Client: The target is a gluconate 2-dehydrogenase subunit 3 family protein from Alteromonadales, possibly a single domain of it.

Its sequence is: MNDDKKSTTLTNENSRRSFLKGFTTMVGGVVVGSMLTGNAISVAMAYVPRKDSSLTDGKVFNKHQLKLLKQICSIVIPKTETLGAAEVDTHGFLDNQLFSCHTKAEQNVVLDILKLVDASAQQHLSKPFLELTSEQQFYLLTNLDLGEQNFNQAQRADFKILKQYICFGYYTSEVGGTQELRYDPVPGGFKGSIPYKNSDPSWATKGLFN

The starting minibinder, 63 residues long, is: SNEFKAQFAIQFMEGMVRVLEKIGKAEKAKELLEEAREAKDNGDLEEVLELFQEVIEERVKYI

Backbone model:
């Protein structure tokens, strides 16, 4: 119990509690989260997208952090026959939403992911994230999403939170909500736009790992 | 109002279920949506929003 208790405690008990309080859930227990409160809906409905919020400093994120977030958005929900998350200013939505409706701890979940993504790019690929190729950026975020290649399960969980914010921001936009949902295209994304057989590592990873 | 917010959430969930149906992964999301419709009929916005969060989590599995 001692080492297990200390290990469990060291795996972010306090930060995970703050993180889990950012979720609303009914599965197996009560984790009262707040991504989707009545206030969060009101703020989301009122947001007016800019052409590209990454051109200036935001409320939570500076200009560089917004460019990182924009690129992550473009990878998580890429442009297809419909516009993707970056094209509808999802990064600007997130800046406003996190500032208006979320605690510093919840804001730090995303800020820490941005730091992690840049640090991992530098450490493993010798360049800042934005200087990587699209394939390298995709590979890095896939490893984060799976908690693999030096990413851990807490970082994976934090990235899932970011994807939920991105999903909420994108589908509250007029383009995401009306074009993607009404025109019946499968939205682009890491996993949803690639059939299971086509996501087989053999064709997607050959160029990246060789 | 709470009714508008609940209706917004339901419409959002309906759209995500349609996307999930196209990839054959809508079973859990459909159950959640039906529970959310019942919660909306009962005037329980908090429960609607909790269920909305769960549908987003289902959608994110495939993004």
């Amino acid at each position: 119990m001692n080492d297990d208790k200390k290990s469990t405690t060291l795996t972010n008990e306090n930060s995970r509690r703050s993180f889990l309080k950012g979720f609303t859930t009914m599965v197996g227990g009560v984790v009262v989260g707040s991504m989707l409160t009545g206030n969060a809906i009101s703020v989301a409905m009122a947001y007016v997208p800019r052409k590209d919020s990454s051109l200036t400093d935001g409320k939570v994120f500076n200009k560089h952090q917004l460019k990182l977030l924009k690129q992550i958005c473009s990878i998580v929900i890429p442009k297809t026959e419909t516009l993707g998350a970056a094209e509808v200013d999802t990064h600007g939505f997130l800046d406003n939403q996190l500032f208006s409706c979320h605690t510093k701890a919840e804001q730090n979940v995303v800020l820490d992911i941005l730091k992690l993504v840049d640090a991992s790019a530098q450490q493993h690929l010798s360049k800042p994230f934005l200087e990587l190729t699209s394939e390298q950026q995709f590979y890095l975020l896939t490893n984060l999403d799976l908690g693999e290649q030096n990413f851990n399960q807490a970082q994976r969980a934090d990235f899932k939170i970011l994807k939920q914010y991105i999903c909420f921001g994108y589908y509250t936009s007029e383009v995401g909500g009306t074009q993607e949902l009404r025109y019946d295209p499968v939205p682009g994304g890491f996993k949803g736009s690639i059939p299971y057989k086509n996501s087989d590592p053999s064709w997607a990873t050959k160029g990246l790992f060789n | 109002s709470n009714e508008f917010k609940a209706q917004f959430a339901i419409q959002f969930m309906e759209g995500m279920v349609r996307v999930l149906e196209k990839i054959g992964k809508a079973e859990k999301a459909k159950e959640l949506l039906e529970e959310a419709r019942e919660a909306k009929d009962n005037g329980d916005l908090e429960e609607v929003l909790e269920l909305f969060q769960e549908v987003i989590e289902e959608r994110v599995k495939y993004i």

What is the site like?

Consultant: It is mostly helical. The binder's first helix lies against target I41, M45, Y171 and T172, and its third runs from target L36 past F168 to K163, Q164 and C167. All the structures and outcomes here are computed rather than measured, so they may be mistaken. Each trial is compared with the working design, meaning the best so far.

Client: The first trial changes the binder's K to H at position 22 and V to Q at position 60. If built, would it beat the starting design?

Consultant: Probably not; it is predicted to fall far short. Binder K22 rests against target D184, and V60 against target K163, Q164 and C167, but the variant cannot be placed reliably. A longer, polar glutamine may fit poorly in valine's space, though either mutation could be responsible.

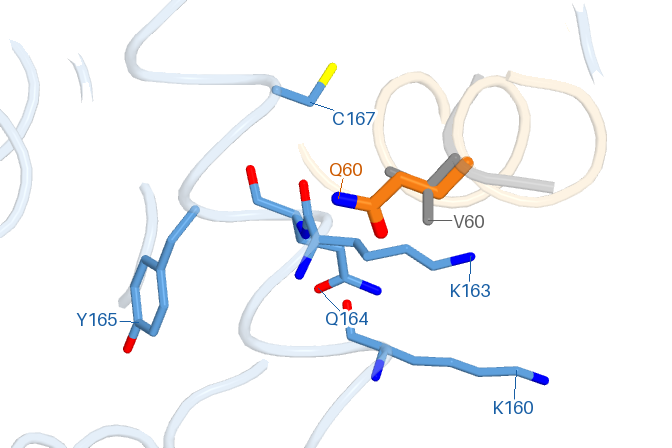
V to Q at position 60 is overlaid on the earlier pose, with the old side chain gray, the new one orange, and target residues including K163, Q164 and C167 blue. Only one of the repeated predictions is pictured each time, with dashes for its possible hydrogen bonds; some don't hold up in repeat predictions, and the text doesn't count them.

Client: Does R to L at position 59 make it bind less well?

Consultant: No, it is predicted to bind better, and this becomes the working design. Arginine touches target C167 and hydrogen-bonds to Y171, whereas leucine simply lies against Y171. A nonpolar side chain may suit that ring, but the pose also shifts and binder K5 loses its hydrogen bonds, so the cause is uncertain.

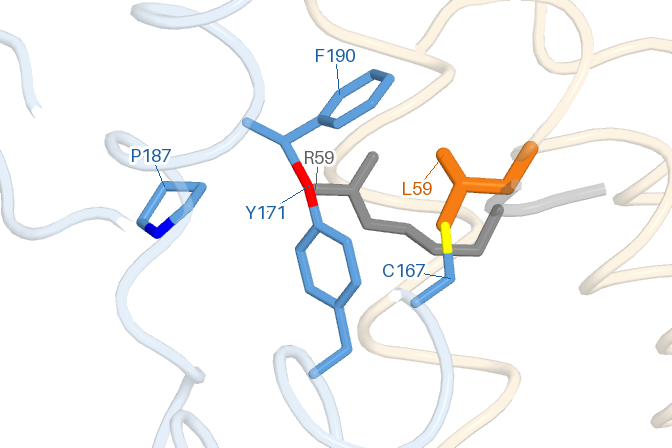
R to L at position 59 is shown with target C167, Y171 and F190.

Client: Does binding rise after R to K at position 18?

Consultant: No, predicted binding stays flat, so the mutation is not kept. Neither side chain holds a steady contact with the target, and both are positive. In the shifted pose, binder K5 regains its hydrogen bond to target S42 while binder I63 leaves target I77.

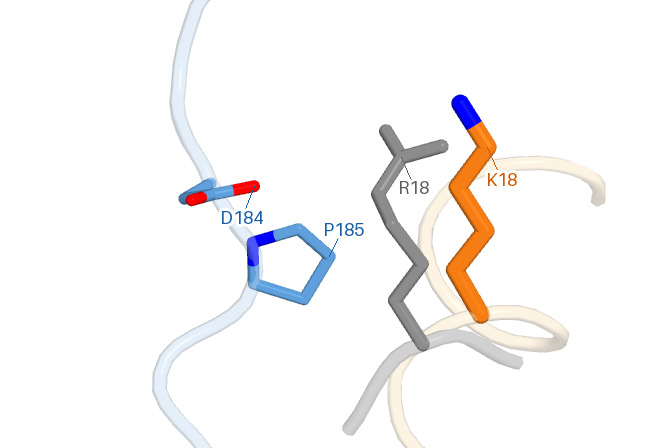
R to K at position 18 is shown with target D184 and P185.

Client: Does K to Q at position 5 weaken or strengthen the grip?

Consultant: It greatly weakens the predicted grip. Lysine sits against target G38 and I41, while glutamine only grazes L36, T37 and I41. The shorter, neutral side chain seems unable to reproduce lysine's fit.

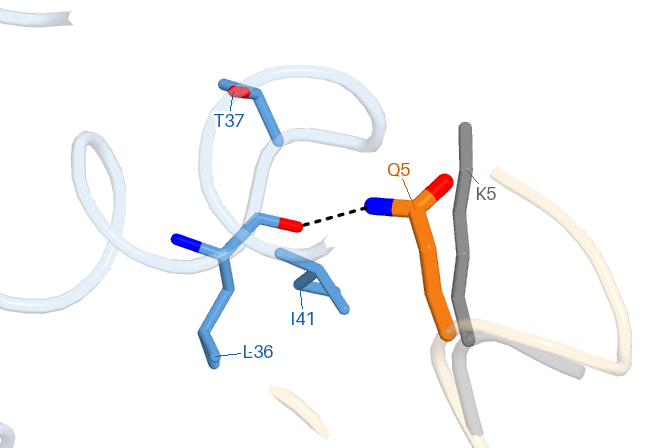
K to Q at position 5 appears near target L36, T37 and I41, with the old binder overlaid on the new pose.

Client: How does K to L at position 5 look for binding?

Consultant: Poor; modelled binding deteriorates sharply. No dependable pose emerges to show what replaces lysine's contacts with target G38 and I41. Leucine is branched and uncharged, so hydrophobicity alone appears insufficient here.

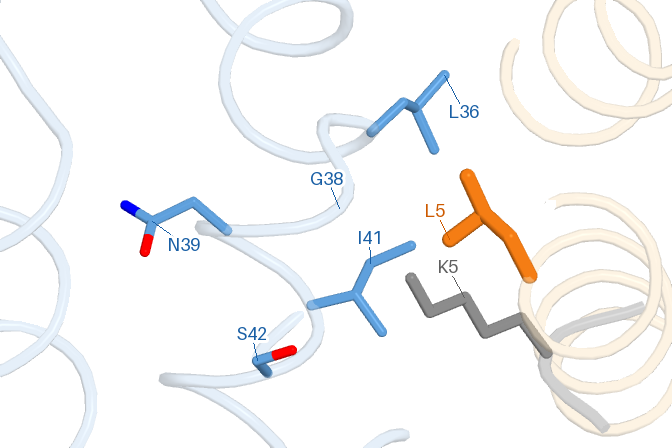
K to L at position 5 is shown with target G38, I41 and S42.

Client: Assuming a variant with L to K at position 45 were built, would it beat the working design?

Consultant: Probably not; it is expected to fall short. Leucine, in the third helix, just brushes target G38, and lysine finds no lasting partner. The pose moves and binder L49 loses target I41, so the cost may be indirect.

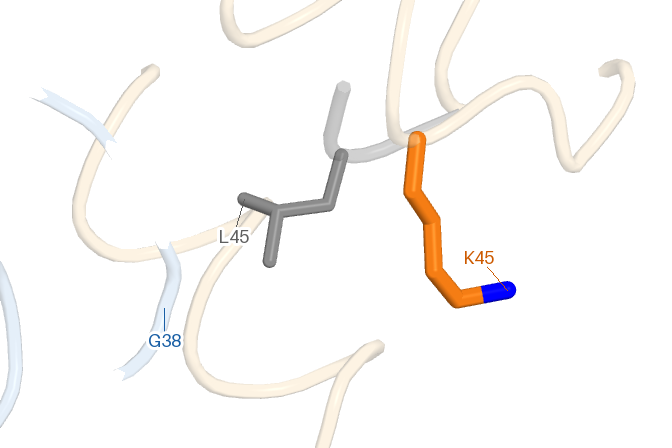
L to K at position 45 is shown with target G38.

Client: Take A to L at position 9 with L to F at position 49. Does that variant bind less well?

Consultant: Yes, far less well in the prediction. Binder L9 presses on target I41, which alanine hardly reaches, while F49 keeps target L36 and I41 but loses T37. Binder F52, I56 and I63 also lose contacts. Added bulk around target I41 may push the binder out of place, though neither mutation is tested alone.

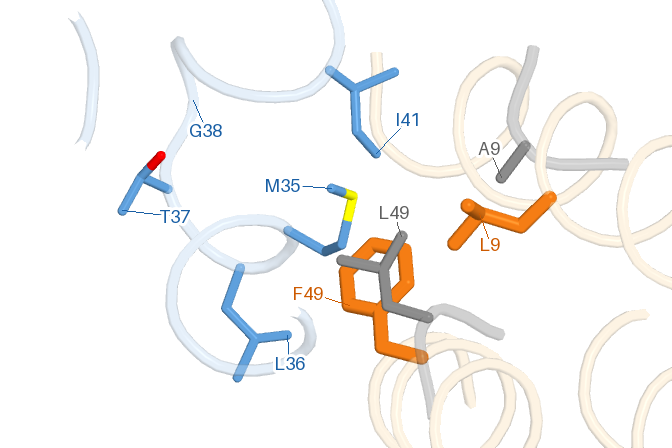
A to L at position 9 and L to F at position 49 are shown with target L36, T37 and I41.

Client: Tell me whether binding rises after L to Y at position 59.

Consultant: No, computed binding is about level, and leucine stays. Tyrosine trades leucine's contact with target Y171 for one with C167. Binder K5 recovers hydrogen bonds to target G38 and S42, but binder I56 loses target L36, so gains and losses may cancel.

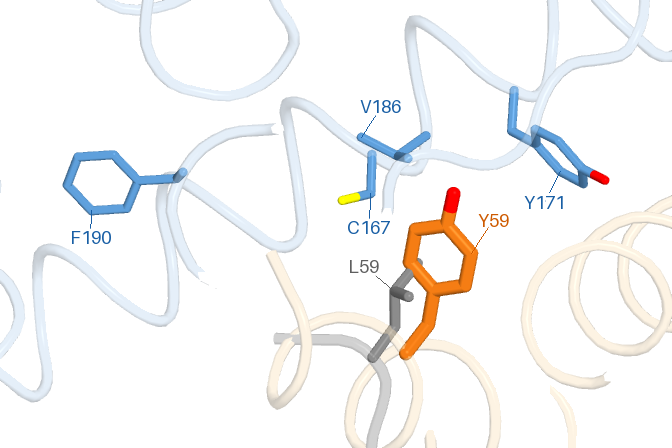
L to Y at position 59 is shown with target C167, Y171 and F190.

Client: Would K to M at position 5 loosen or tighten the hold?

Consultant: It is predicted to loosen it greatly. Lysine lies along target G38 and I41, whereas the methionine variant has no trustworthy placement. Methionine is also long and unbranched, which suggests that lysine's charged tip matters.

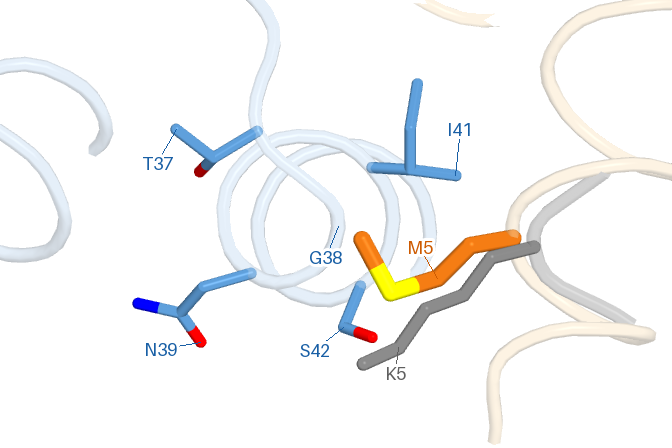
K to M at position 5 is overlaid on the earlier pose beside target G38, I41 and S42.

Client: How do R to G at position 18 and F to I at position 52 look together?

Consultant: Poor; predicted binding drops steeply, and the pose is unresolved. Binder R18 has no steady partner to lose, but F52 spans target L36, I41 and F168. Isoleucine may underfill that hydrophobic patch, and glycine may destabilize the first helix; the two effects cannot be separated.

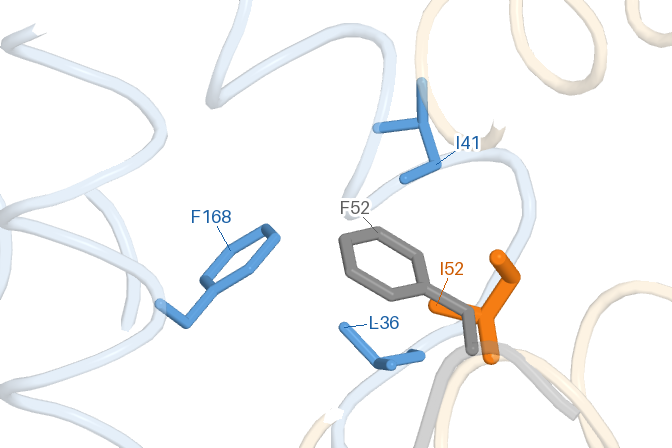
F to I at position 52 is overlaid on the earlier pose among target L36, I41 and F168.

Client: If built, would a variant with V to H at position 60 outdo the working design?

Consultant: Probably not; it is predicted to fall far behind. Valine fits against target K163, Q164 and C167, and with histidine no convincing pose is found. Together with the earlier glutamine variant, this suggests that the spot disfavors larger, more polar side chains.

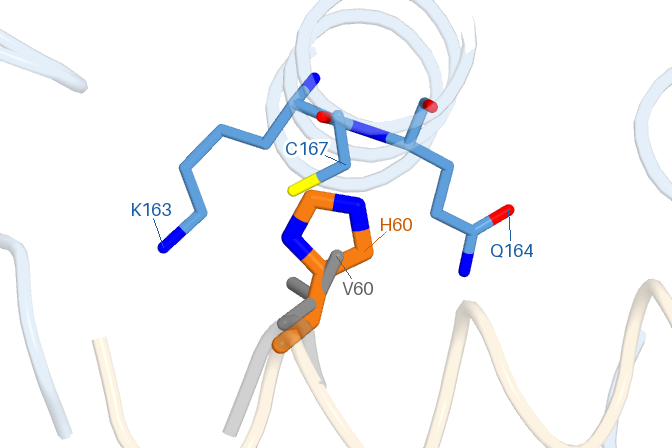
V to H at position 60 is overlaid on the earlier pose beside target K163, Q164 and C167.

Client: With F to N at position 8 and I to W at position 63, does it bind less well?

Consultant: Yes, predicted binding is much weaker, with no reliable pose. Binder F8 lies on target M45, and the terminal I63 on target V76, I77 and C167. Asparagine gives up nonpolar surface and tryptophan may be too bulky, so either could explain the loss.

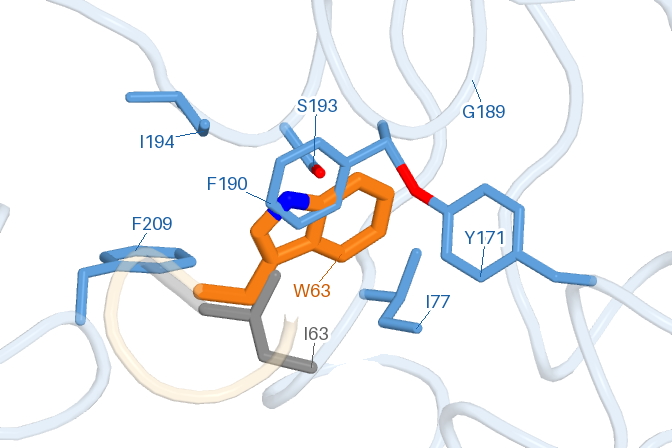
I to W at position 63 is overlaid on the earlier pose near target I77, Y171 and F190.

Client: Does binding rise after V to D at position 19?

Consultant: Yes, it is predicted to rise, and the mutation joins L59 in the working design. Valine only touches target Y171. Aspartate keeps that contact, adds a hydrogen bond to it and reaches target P201. A carboxylate is a good partner for a tyrosine hydroxyl, which may outweigh the nearby negative charge of target E174.

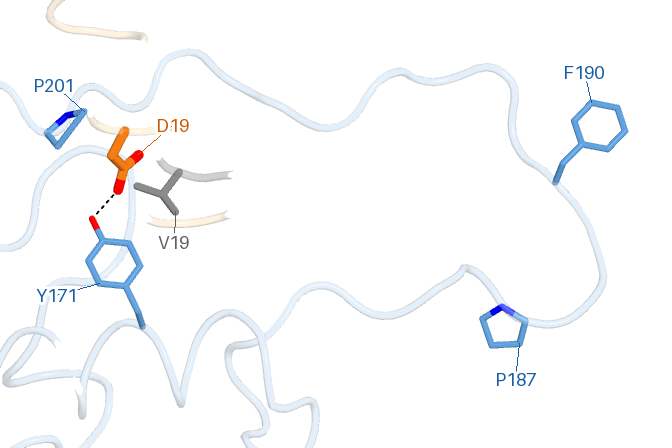
V to D at position 19 is shown with target Y171 and P201.

Client: Does I to E at position 63 weaken or strengthen the grip?

Consultant: It severely weakens the modelled grip. Isoleucine now contacts target C167 and T205, and its backbone hydrogen-bonds to target K163. The glutamate variant cannot be positioned with confidence. Despite the nearby lysine, this spot seems to prefer a nonpolar side chain.

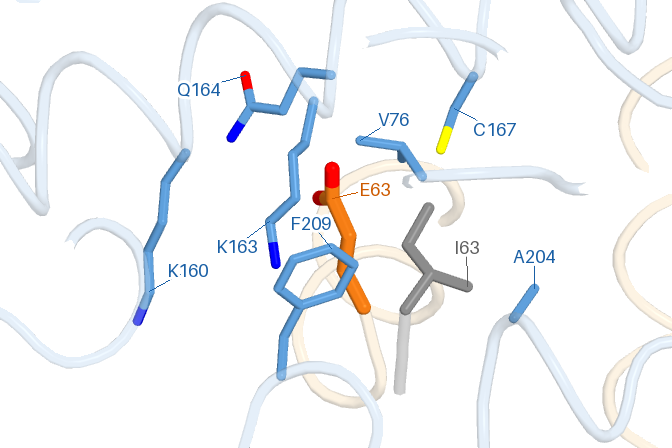
I to E at position 63 is overlaid on the earlier pose near target V76, K163 and C167.

Client: How does E to D at position 50 look, paired with Y to T at position 62?

Consultant: Poor; computed binding declines. Binder E50 forms salt bridges with target R17 and K21, and Y62 shares a backbone hydrogen bond with target T205. Neither replacement keeps a steady contact. Aspartate may be too short to reach, but the change at position 62 could matter too.

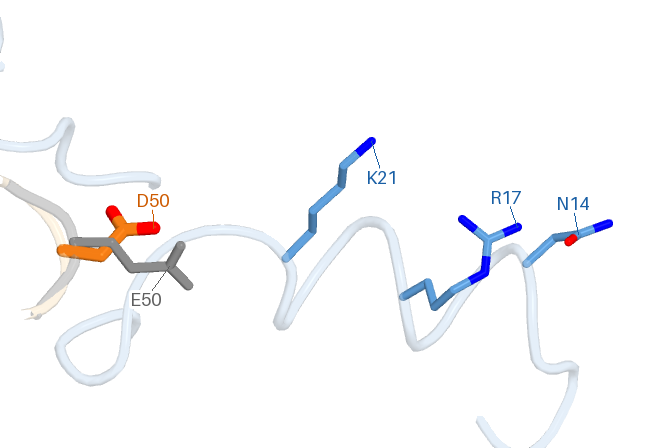
E to D at position 50 is shown with target N14, R17 and K21.

Client: Assuming K to R at position 5 were made, would it beat the working design?

Consultant: Probably not; it is expected to fall far short. Arginine retains lysine's contacts with target G38 and I41 and adds a hydrogen bond to the backbone of target L36. However, the pose shifts, taking binder L49 off target T37 and I41, and binder F52 off I41. The broader tip may disturb the neighboring packing despite its matching charge.

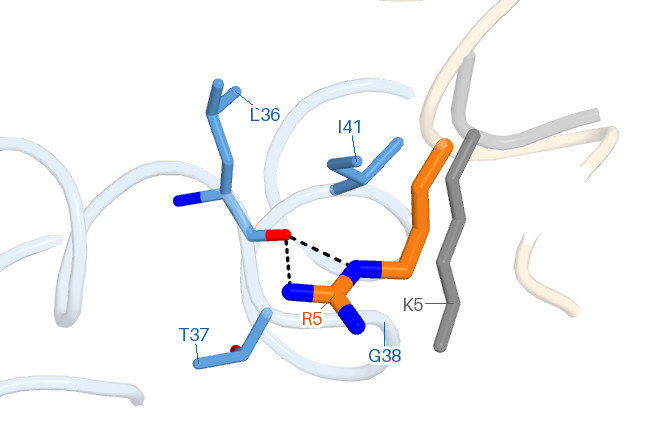
K to R at position 5 appears near target L36, G38 and I41, with the old binder overlaid on the new pose.

Client: Now that the binder carries D19, does K to M at position 5 make it bind less well?

Consultant: Yes, it is predicted to bind less well, though the drop is smaller than before. Methionine keeps target I41 but loses G38, again suggesting that a nonpolar chain does only part of lysine's job.

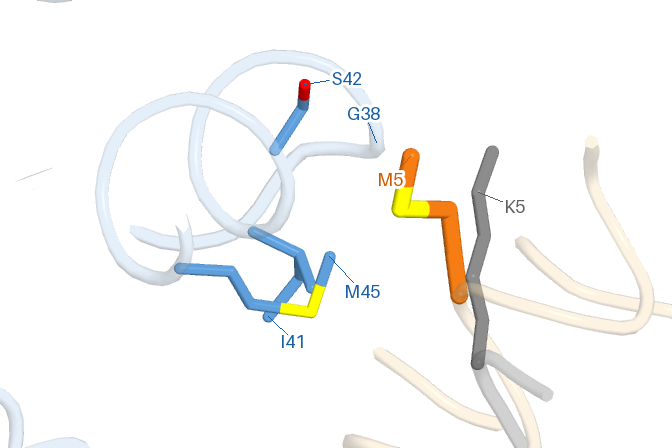
K to M at position 5 is shown with target G38, I41 and S42.

Client: Does binding rise after F to A at position 12 together with L to R at position 59?

Consultant: Yes, predicted binding rises, and both are kept. Binder F12 touches target T172 and V175, while A12 sits against Y171 and T172. Binder R59 retains leucine's contacts with target C167 and Y171 and adds a hydrogen bond to Y171. Binder F8 gains target I41 and A44, and binder K5 bonds to the backbone of target G38. Alanine may let the first helix settle closer, but neither mutation can take sole credit. Since leucine beats arginine in the starting design, the preference at position 59 may depend on its surroundings.

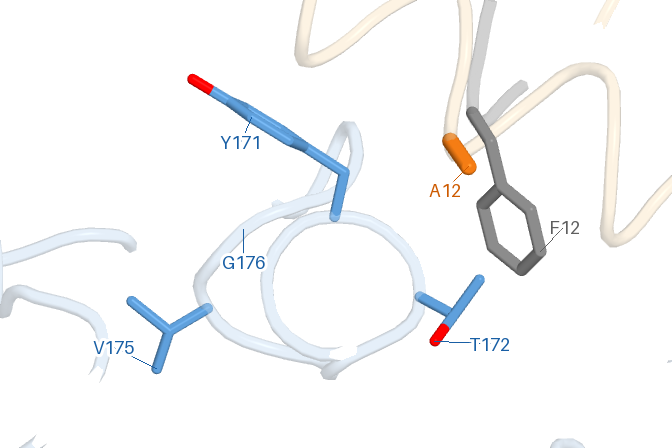
F to A at position 12 is shown with target Y171, T172 and V175.

Client: Which design is best overall?

Consultant: The predictions put this one first: SNEFKAQFAIQAMEGMVRDLEKIGKAEKAKELLEEAREAKDNGDLEEVLELFQEVIEERVKYI

It differs from the start by F to A at position 12 and V to D at position 19, with arginine back at position 59. It is predicted to bind far better than the start, and its interface is modelled with confidence.

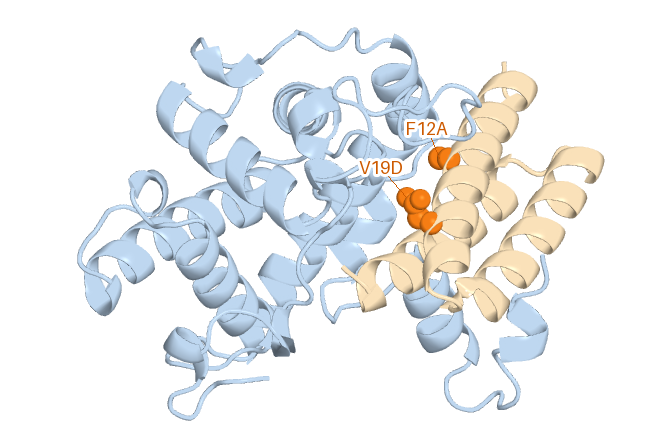
The whole final complex is shown with the target pale blue, the binder pale orange, and the side chains that differ from the start as orange spheres.

Client: So what does this target want from a binder?

Consultant: The predictions favor a closely fitted hydrophobic face. Binder F8, L49 and F52 cover the patch around target L36, I41 and M45, while binder I56, V60 and I63 continue past target F168 and C167 toward V76 and I77. Compact valine is favored at position 60 and isoleucine at 63.

Around target Y171, they favor a small alanine at binder position 12 combined with hydrogen bonds from D19 and R59. At position 5, beside target G38, I41 and S42, lysine beats every alternative tried, even arginine.

They argue against replacing that lysine, or placing histidine at 60, glutamate at 63 or lysine at 45. More tentatively, because the evidence comes from paired mutations, they discourage adding bulk at 9 and 49, removing the aromatic rings at 8 and 52, and shortening the side chains at 50 and 62.